# Side-chain replacements in a minibinder against a PUA-like protein

This site on a PUA-like protein mixes hydrophobic side chains with charges of both signs and exposed backbone. A binder must cover the nonpolar patches while compensating the polar groups it takes out of water.

Target sequence: MKQLGFVSELIPLVLSGEKTITWRRQPYDFDILPGDVLEFVESVTRKPFARAKIVSVNNTTFGGMRHEDKEGHEKFVSEEEMYRTYSGYFGYSVTGSSLVKVIKFKLI

Starting 68-residue minibinder: SKEELIARFKTMFREAKELLKAGQLTVENAAELRAEKKRVLAVATEEEVEAVMKEEGSMQLQKVLFDH

This is the structural model for those sequences.
């Protein structure tokens, strides 16, 4: 079963249903497709905490993300803050032309 | 000072990298490192902090710390 990691601090948000979208680097290490069932794991320990069905996957750019790609994701006060934050997360400079995989999921 | 905080972050990042390689990194270690990054960012630029993480060269640790 394909596994998707989340930092420990986000687990309550995923379990509560507050977080239903994650943004990952593109390309990703393996294919994630609508209809896939993934095991969600804590990133350090790899301990499973949930299973989820992938509702949709939008491979786009940060500048190309629409409202629906952000509804269910952590919010940012500005695009500048978002780019800074994701530059730190991805480990390279992120701009509006940078590739991103938008994954929407539903816990099962 | 800024220099001291950056040096502390670098040391913590390097130690976490070694713990991860040894299979000994804990949730608490990762949370402490993320908190230290925030503290350094209060006095240093994103570019300065990114430079430390690039210098230590651990994509595996970066993924583990920042799966969001």

All structures and binding outcomes here are computational predictions, not measurements. Each variant is compared with the parent sequence, the best design up to that point.

## R34N and D67A

Variant R34N/D67A is predicted to be affinity-lowering. In the parent sequence, R34 forms a salt bridge with target E9, and D67 another with target R24. Losing both charges may explain the result, although the variant cannot be placed reliably.

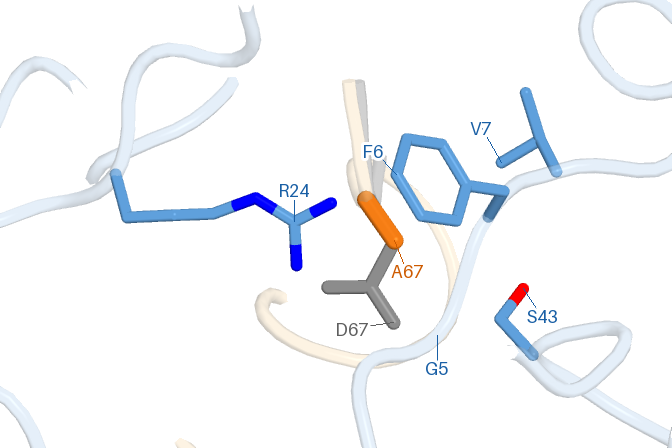
D67A near target G5, V7, R24 and S43, with the old side chain gray, the new orange and target residues blue. The close-ups each come from a single predicted structure, whose polar contacts are dashed; the description keeps to bonds found in a majority of the models.

## A31K and L41M

Within the binder, A31K and L41M increase predicted affinity. On helix 2, K31 rests against target E9, which alanine only grazes, and M41 reaches target R84, where leucine has no stable contact. Longer reach and a positive charge near glutamate may both help. Both replacements are kept.

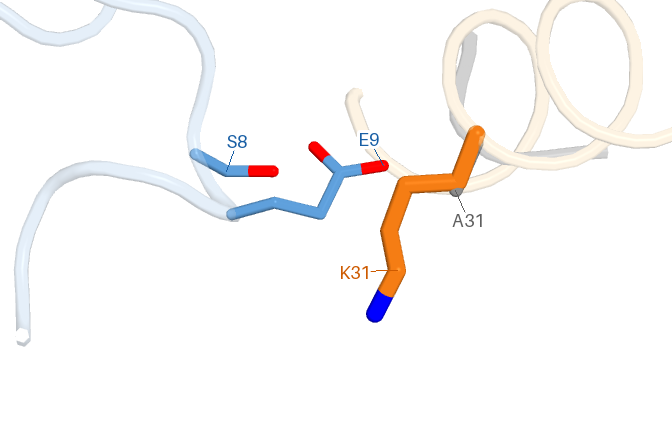
A31K near target S8 and E9.

## M53T, Q62T and H68I

With M53T, Q62T and H68I, the binder is expected to grip far worse. M53 and Q62 only brush the target, whereas the terminal H68 sits against target V7, L10 and Y89 and hydrogen-bonds to Y89. Losing histidine is the likeliest cause, but no dependable complex emerges to confirm it.

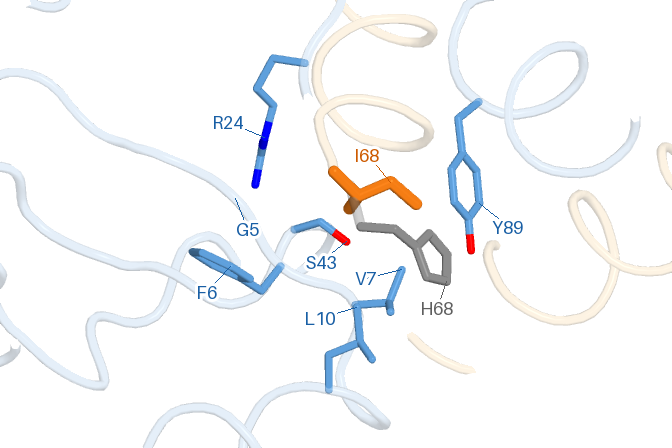
H68I near target V7, L10 and Y89.

## L65K

The computed verdict on L65K is strongly destabilizing for binding. L65, on helix 4, only skims target V7, and the variant has no reliable placement, so contacts explain little. A charge here may disturb the packing that positions the binder's C-terminus.

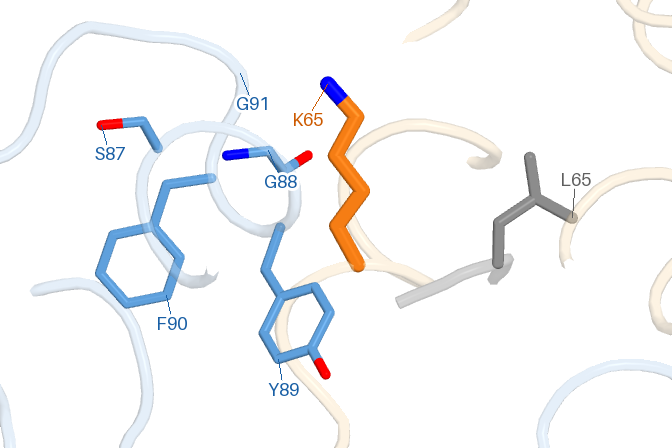
L65K overlaid on the earlier design's pose, near target S87 to G91.

## A30I and K37I

When A30I and K37I are applied, binding should weaken sharply. On helix 2, A30 lies just within reach of target V44, and K37 lies against target G88. Branched isoleucine could fit poorly at either position, but the variant's binding geometry is uncertain.

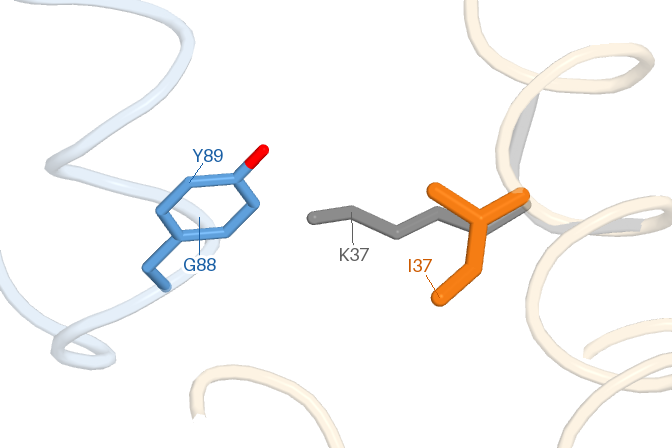
K37I overlaid on the earlier design's pose, near target G88 and Y89.

## D67N

Variant D67N is predicted to be strongly affinity-lowering. D67, in the terminal loop, pairs with target R24 and hydrogen-bonds to target S43 and, backbone to backbone, V7. Asparagine has nearly the same shape yet yields no trustworthy complex, suggesting that the negative charge matters.

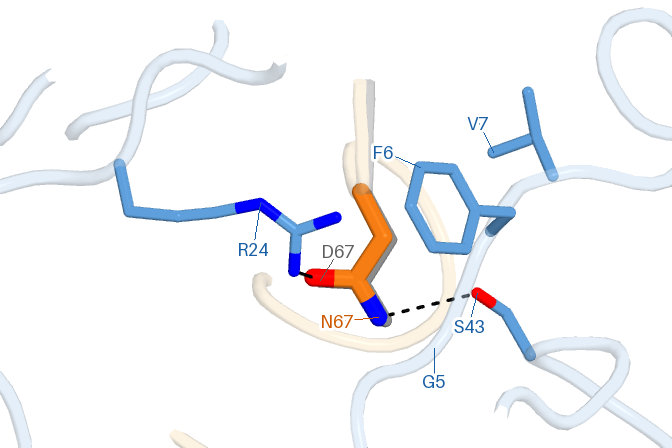
D67N near target V7, R24 and S43.

## H68K

The H68K change greatly decreases modelled affinity. The parent's imidazole offers target V7, L10 and Y89 a flat surface, and Y89 a hydrogen-bond partner. Flexible, charged lysine probably suits this largely nonpolar pocket poorly, though its position is unresolved.

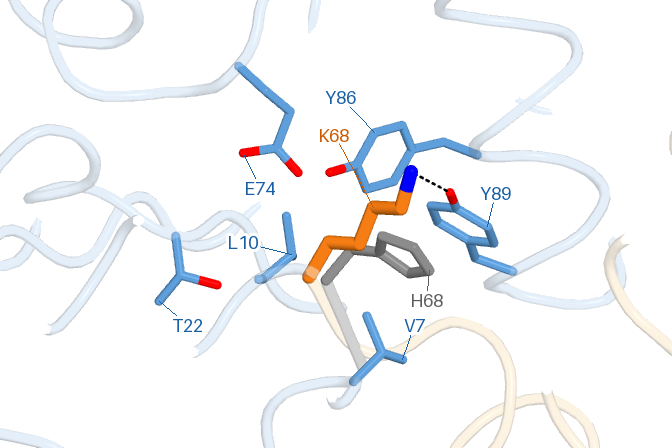
H68K near target V7, L10, T22 and Y89.

## V64A

With V64A, the binder is expected to grip better. On helix 4, valine leans on target S43 and V44, while alanine retains V44 and gains a backbone hydrogen bond to S43. The smaller residue may let the backbone approach more closely, even though binder D67 loses its contacts with target F6 and S43. V64A is kept.

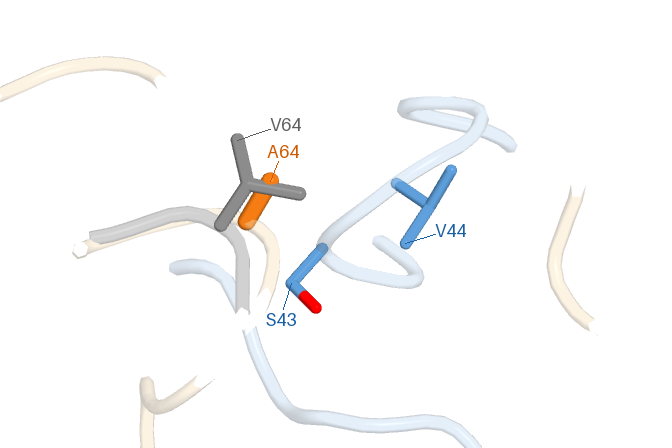
V64A near target S43 and V44.

## V27I, K37Q and M59E

Together, V27I, K37Q and M59E are computed to stabilize binding. I27 extends valine's contact with target E42 to S8 and T45. Q37 hydrogen-bonds to the backbone of target G88, which lysine only grazes in this parent sequence. Position 59 goes from marginal contact to nothing persistent.

Elsewhere, binder M41 and E46 gain hydrogen bonds while Q62 loses its bonds to the target backbone, so the credit cannot be assigned. All three replacements are kept.

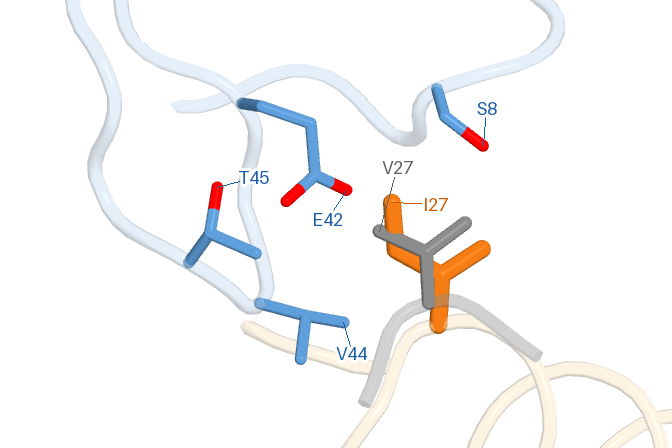
V27I near target S8, E42 and T45.

## A42V and F66Y

When A42V and F66Y are applied, binding should weaken greatly. Position 42 still only skims target R84, and the ring at 66 still meets target Y89. These unchanged contacts do not explain the loss.

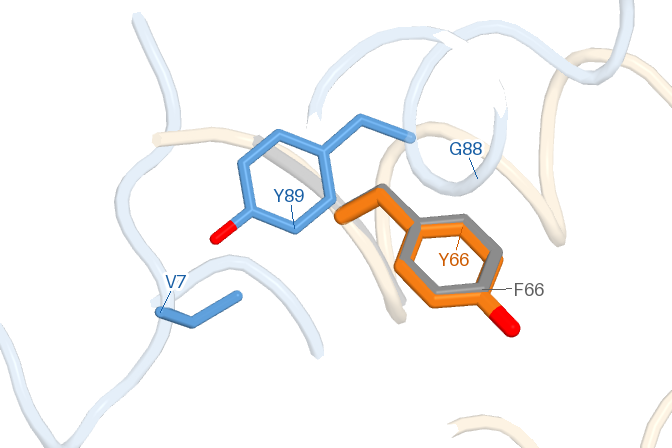
F66Y near target V7, G88 and Y89.

## E46Y and K63N

Variant E46Y/K63N is predicted to be affinity-lowering. Y46 covers target R84, S87 and S93 but lacks glutamate's hydrogen bonds to the serines. N63 trades a salt bridge with target D29 for a hydrogen bond to R25. These losses may outweigh new polar contacts from binder E59 and Q62.

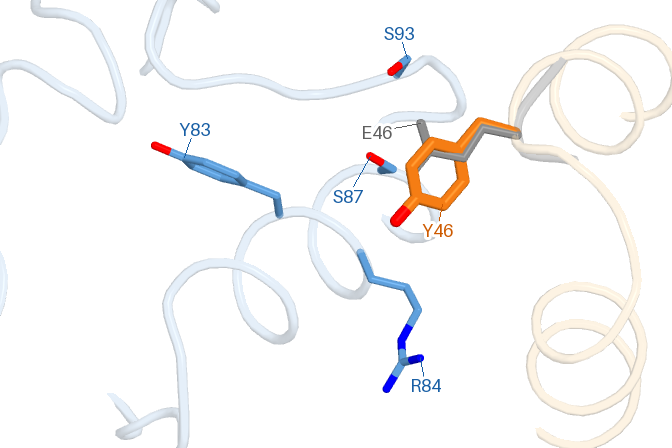
E46Y near target R84, S87 and S93.

## E46V and M53R

The E46V and M53R changes increase predicted affinity. On helix 3, V46 touches target S87 and S93 without hydrogen bonds, so glutamate's appear dispensable. R53 retains methionine's contact with target G91 and adds hydrogen bonds to the G88 and Y89 backbone, plausibly because carbonyls at a helix end welcome a cationic donor. Binder E59 also gains a salt bridge with target R25. Both replacements are kept.

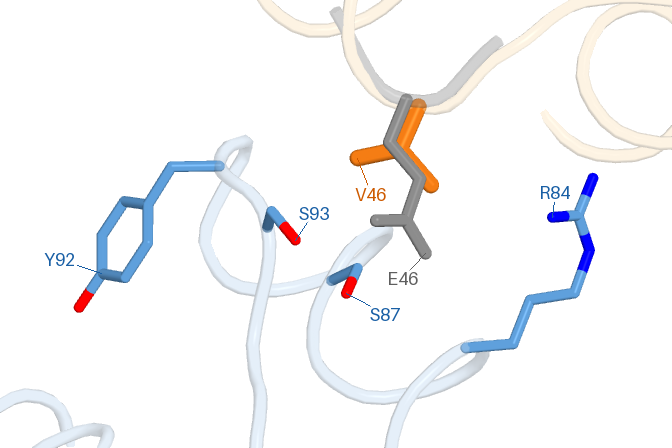
E46V near target S87 and S93.

## Q24E and A35E

With Q24E and A35E, the binder is expected to grip about the same. Neither position engages the target steadily before or after, so the added charges probably face solvent. The parent sequence stands.

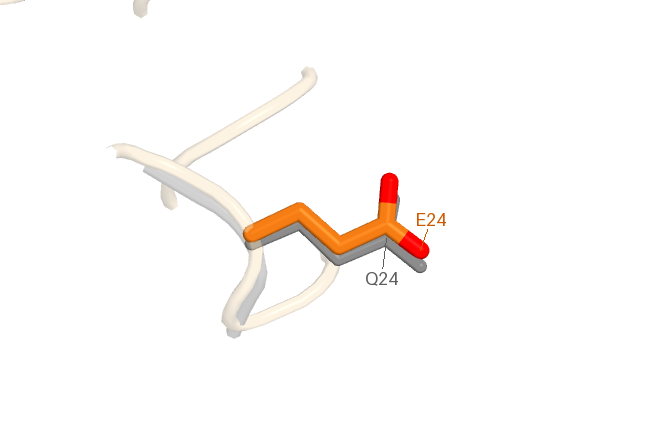
Q24E, with no target residue close enough to be drawn.

## E50N, D67M and H68W

The computed verdict on E50N, D67M and H68W is strongly destabilizing. N50 stays against target G91 and Y92, and the terminal residues retain packing and backbone bonds. However, M67 loses the salt bridge with target R24, and W68 the hydrogen bond to target Y89. Hydrophobic bulk seems a poor substitute for these interactions.

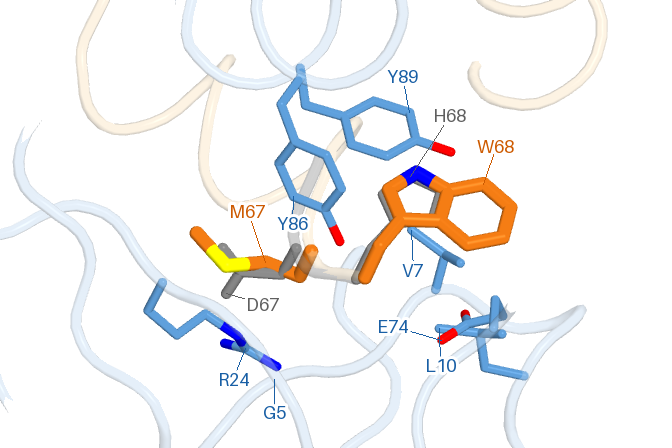
H68W and D67M near target V7, L10, R24 and Y89.

## A30M and D67Q

When A30M and D67Q are applied, binding should fall steeply. Methionine adds bulk beside target V44, while glutamine removes the charge facing target R24, as D67N does. Either could be responsible, and the model settles on no clear arrangement.

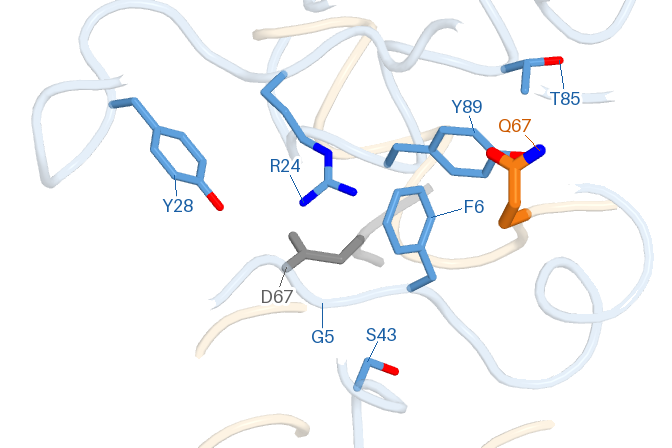
D67Q overlaid on the earlier design's pose, near target G5, F6, R24 and S43.

## V46L and E59D

Variant V46L/E59D is predicted to be roughly affinity-preserving. L46 keeps target S87 but not S93. The shorter D59 gives up both the salt bridge with target R25 and an unfavorable approach to target D29, effects that may cancel. Neither replacement is kept.

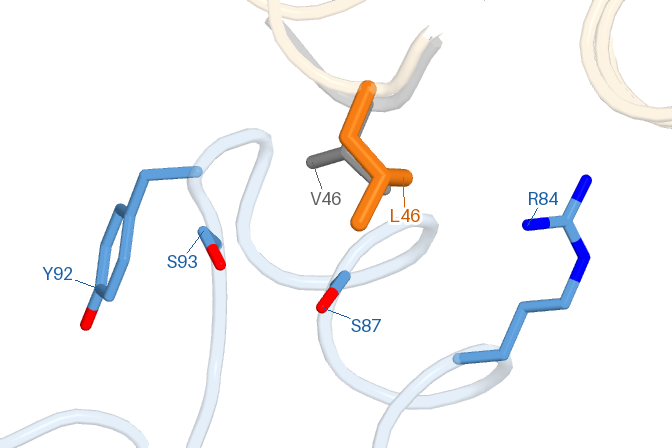
V46L near target S87 and S93.

## L25K and R53F

The L25K and R53F changes greatly decrease modelled affinity. Loop residue 25 still meets target V44, and F53 still meets G91, but phenylalanine cannot donate arginine's hydrogen bonds to target G88 and Y89. That loss is a plausible cause, though K25 may contribute.

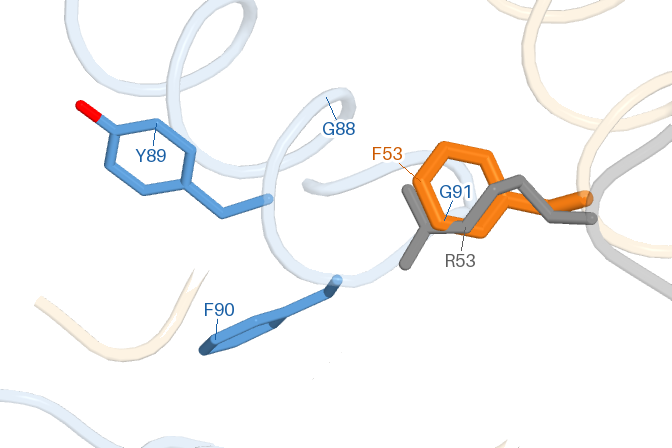
R53F near target G88 to G91.

## M41F and K63Y

With M41F and K63Y, the binder is expected to grip worse. F41 stays against target R84 and G88 but loses the backbone hydrogen bond to R84. Y63 touches target Y28 and hydrogen-bonds to R25 and D29, forfeiting the D29 salt bridge. As with K63N, the missing charge is suspect, but neither variant isolates it.

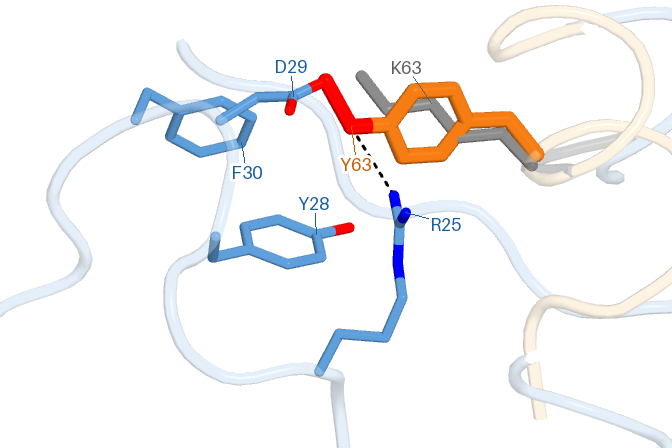
K63Y near target R25, Y28 and D29.

## A30L

A30L is computed to be strongly destabilizing for binding. Alanine makes only glancing contact with target V44, yet leucine leaves no credible complex. Alongside the variants containing A30I and A30M, this suggests there is little room at position 30.

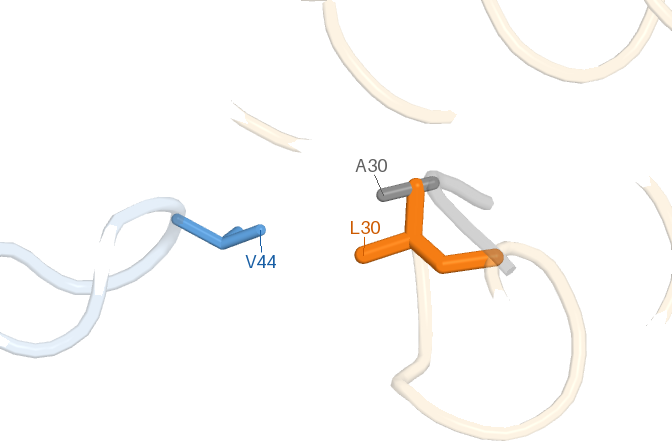
A30L near target V44.

## The resulting design

The best design carries V27I, A31K, K37Q, L41M, E46V, M53R, M59E and V64A, and is predicted to bind far better than the start.

Final sequence: SKEELIARFKTMFREAKELLKAGQLTIENAKELRAEQKRVMAVATVEEVEAVRKEEGSEQLQKALFDH

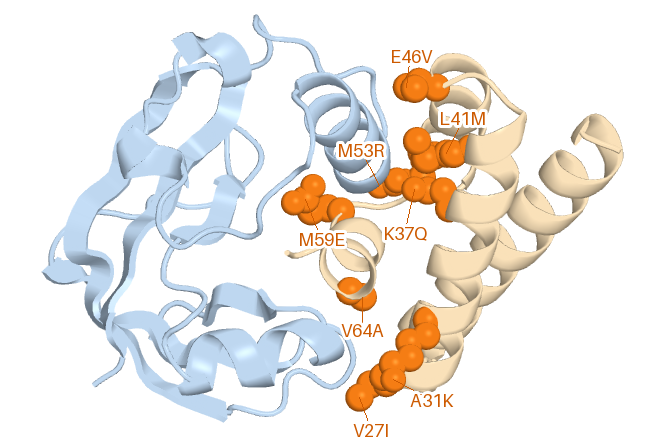
The final complex, with the target pale blue, the binder pale orange and side chains that differ from the start as orange spheres.

## What the predictions favor

The predictions favor a binder anchored by its C-terminus, with D67 pairing with target R24 and H68 combining packing with a hydrogen bond to target Y89. Nearby they prefer a small A64, a hydrophobic L65 and, less certainly, F66 and a positive K63 facing target D29.

Combined replacements support hydrogen-bond donors at binder positions 37 and 53 for the backbone around target G88, nonpolar side chains at 27, 41 and 46, and positive residues at 31 and 34 beside target E9.

The changes to avoid are added bulk at binder position 30, lysine at 65, a neutral residue at 67 and loss of histidine at 68.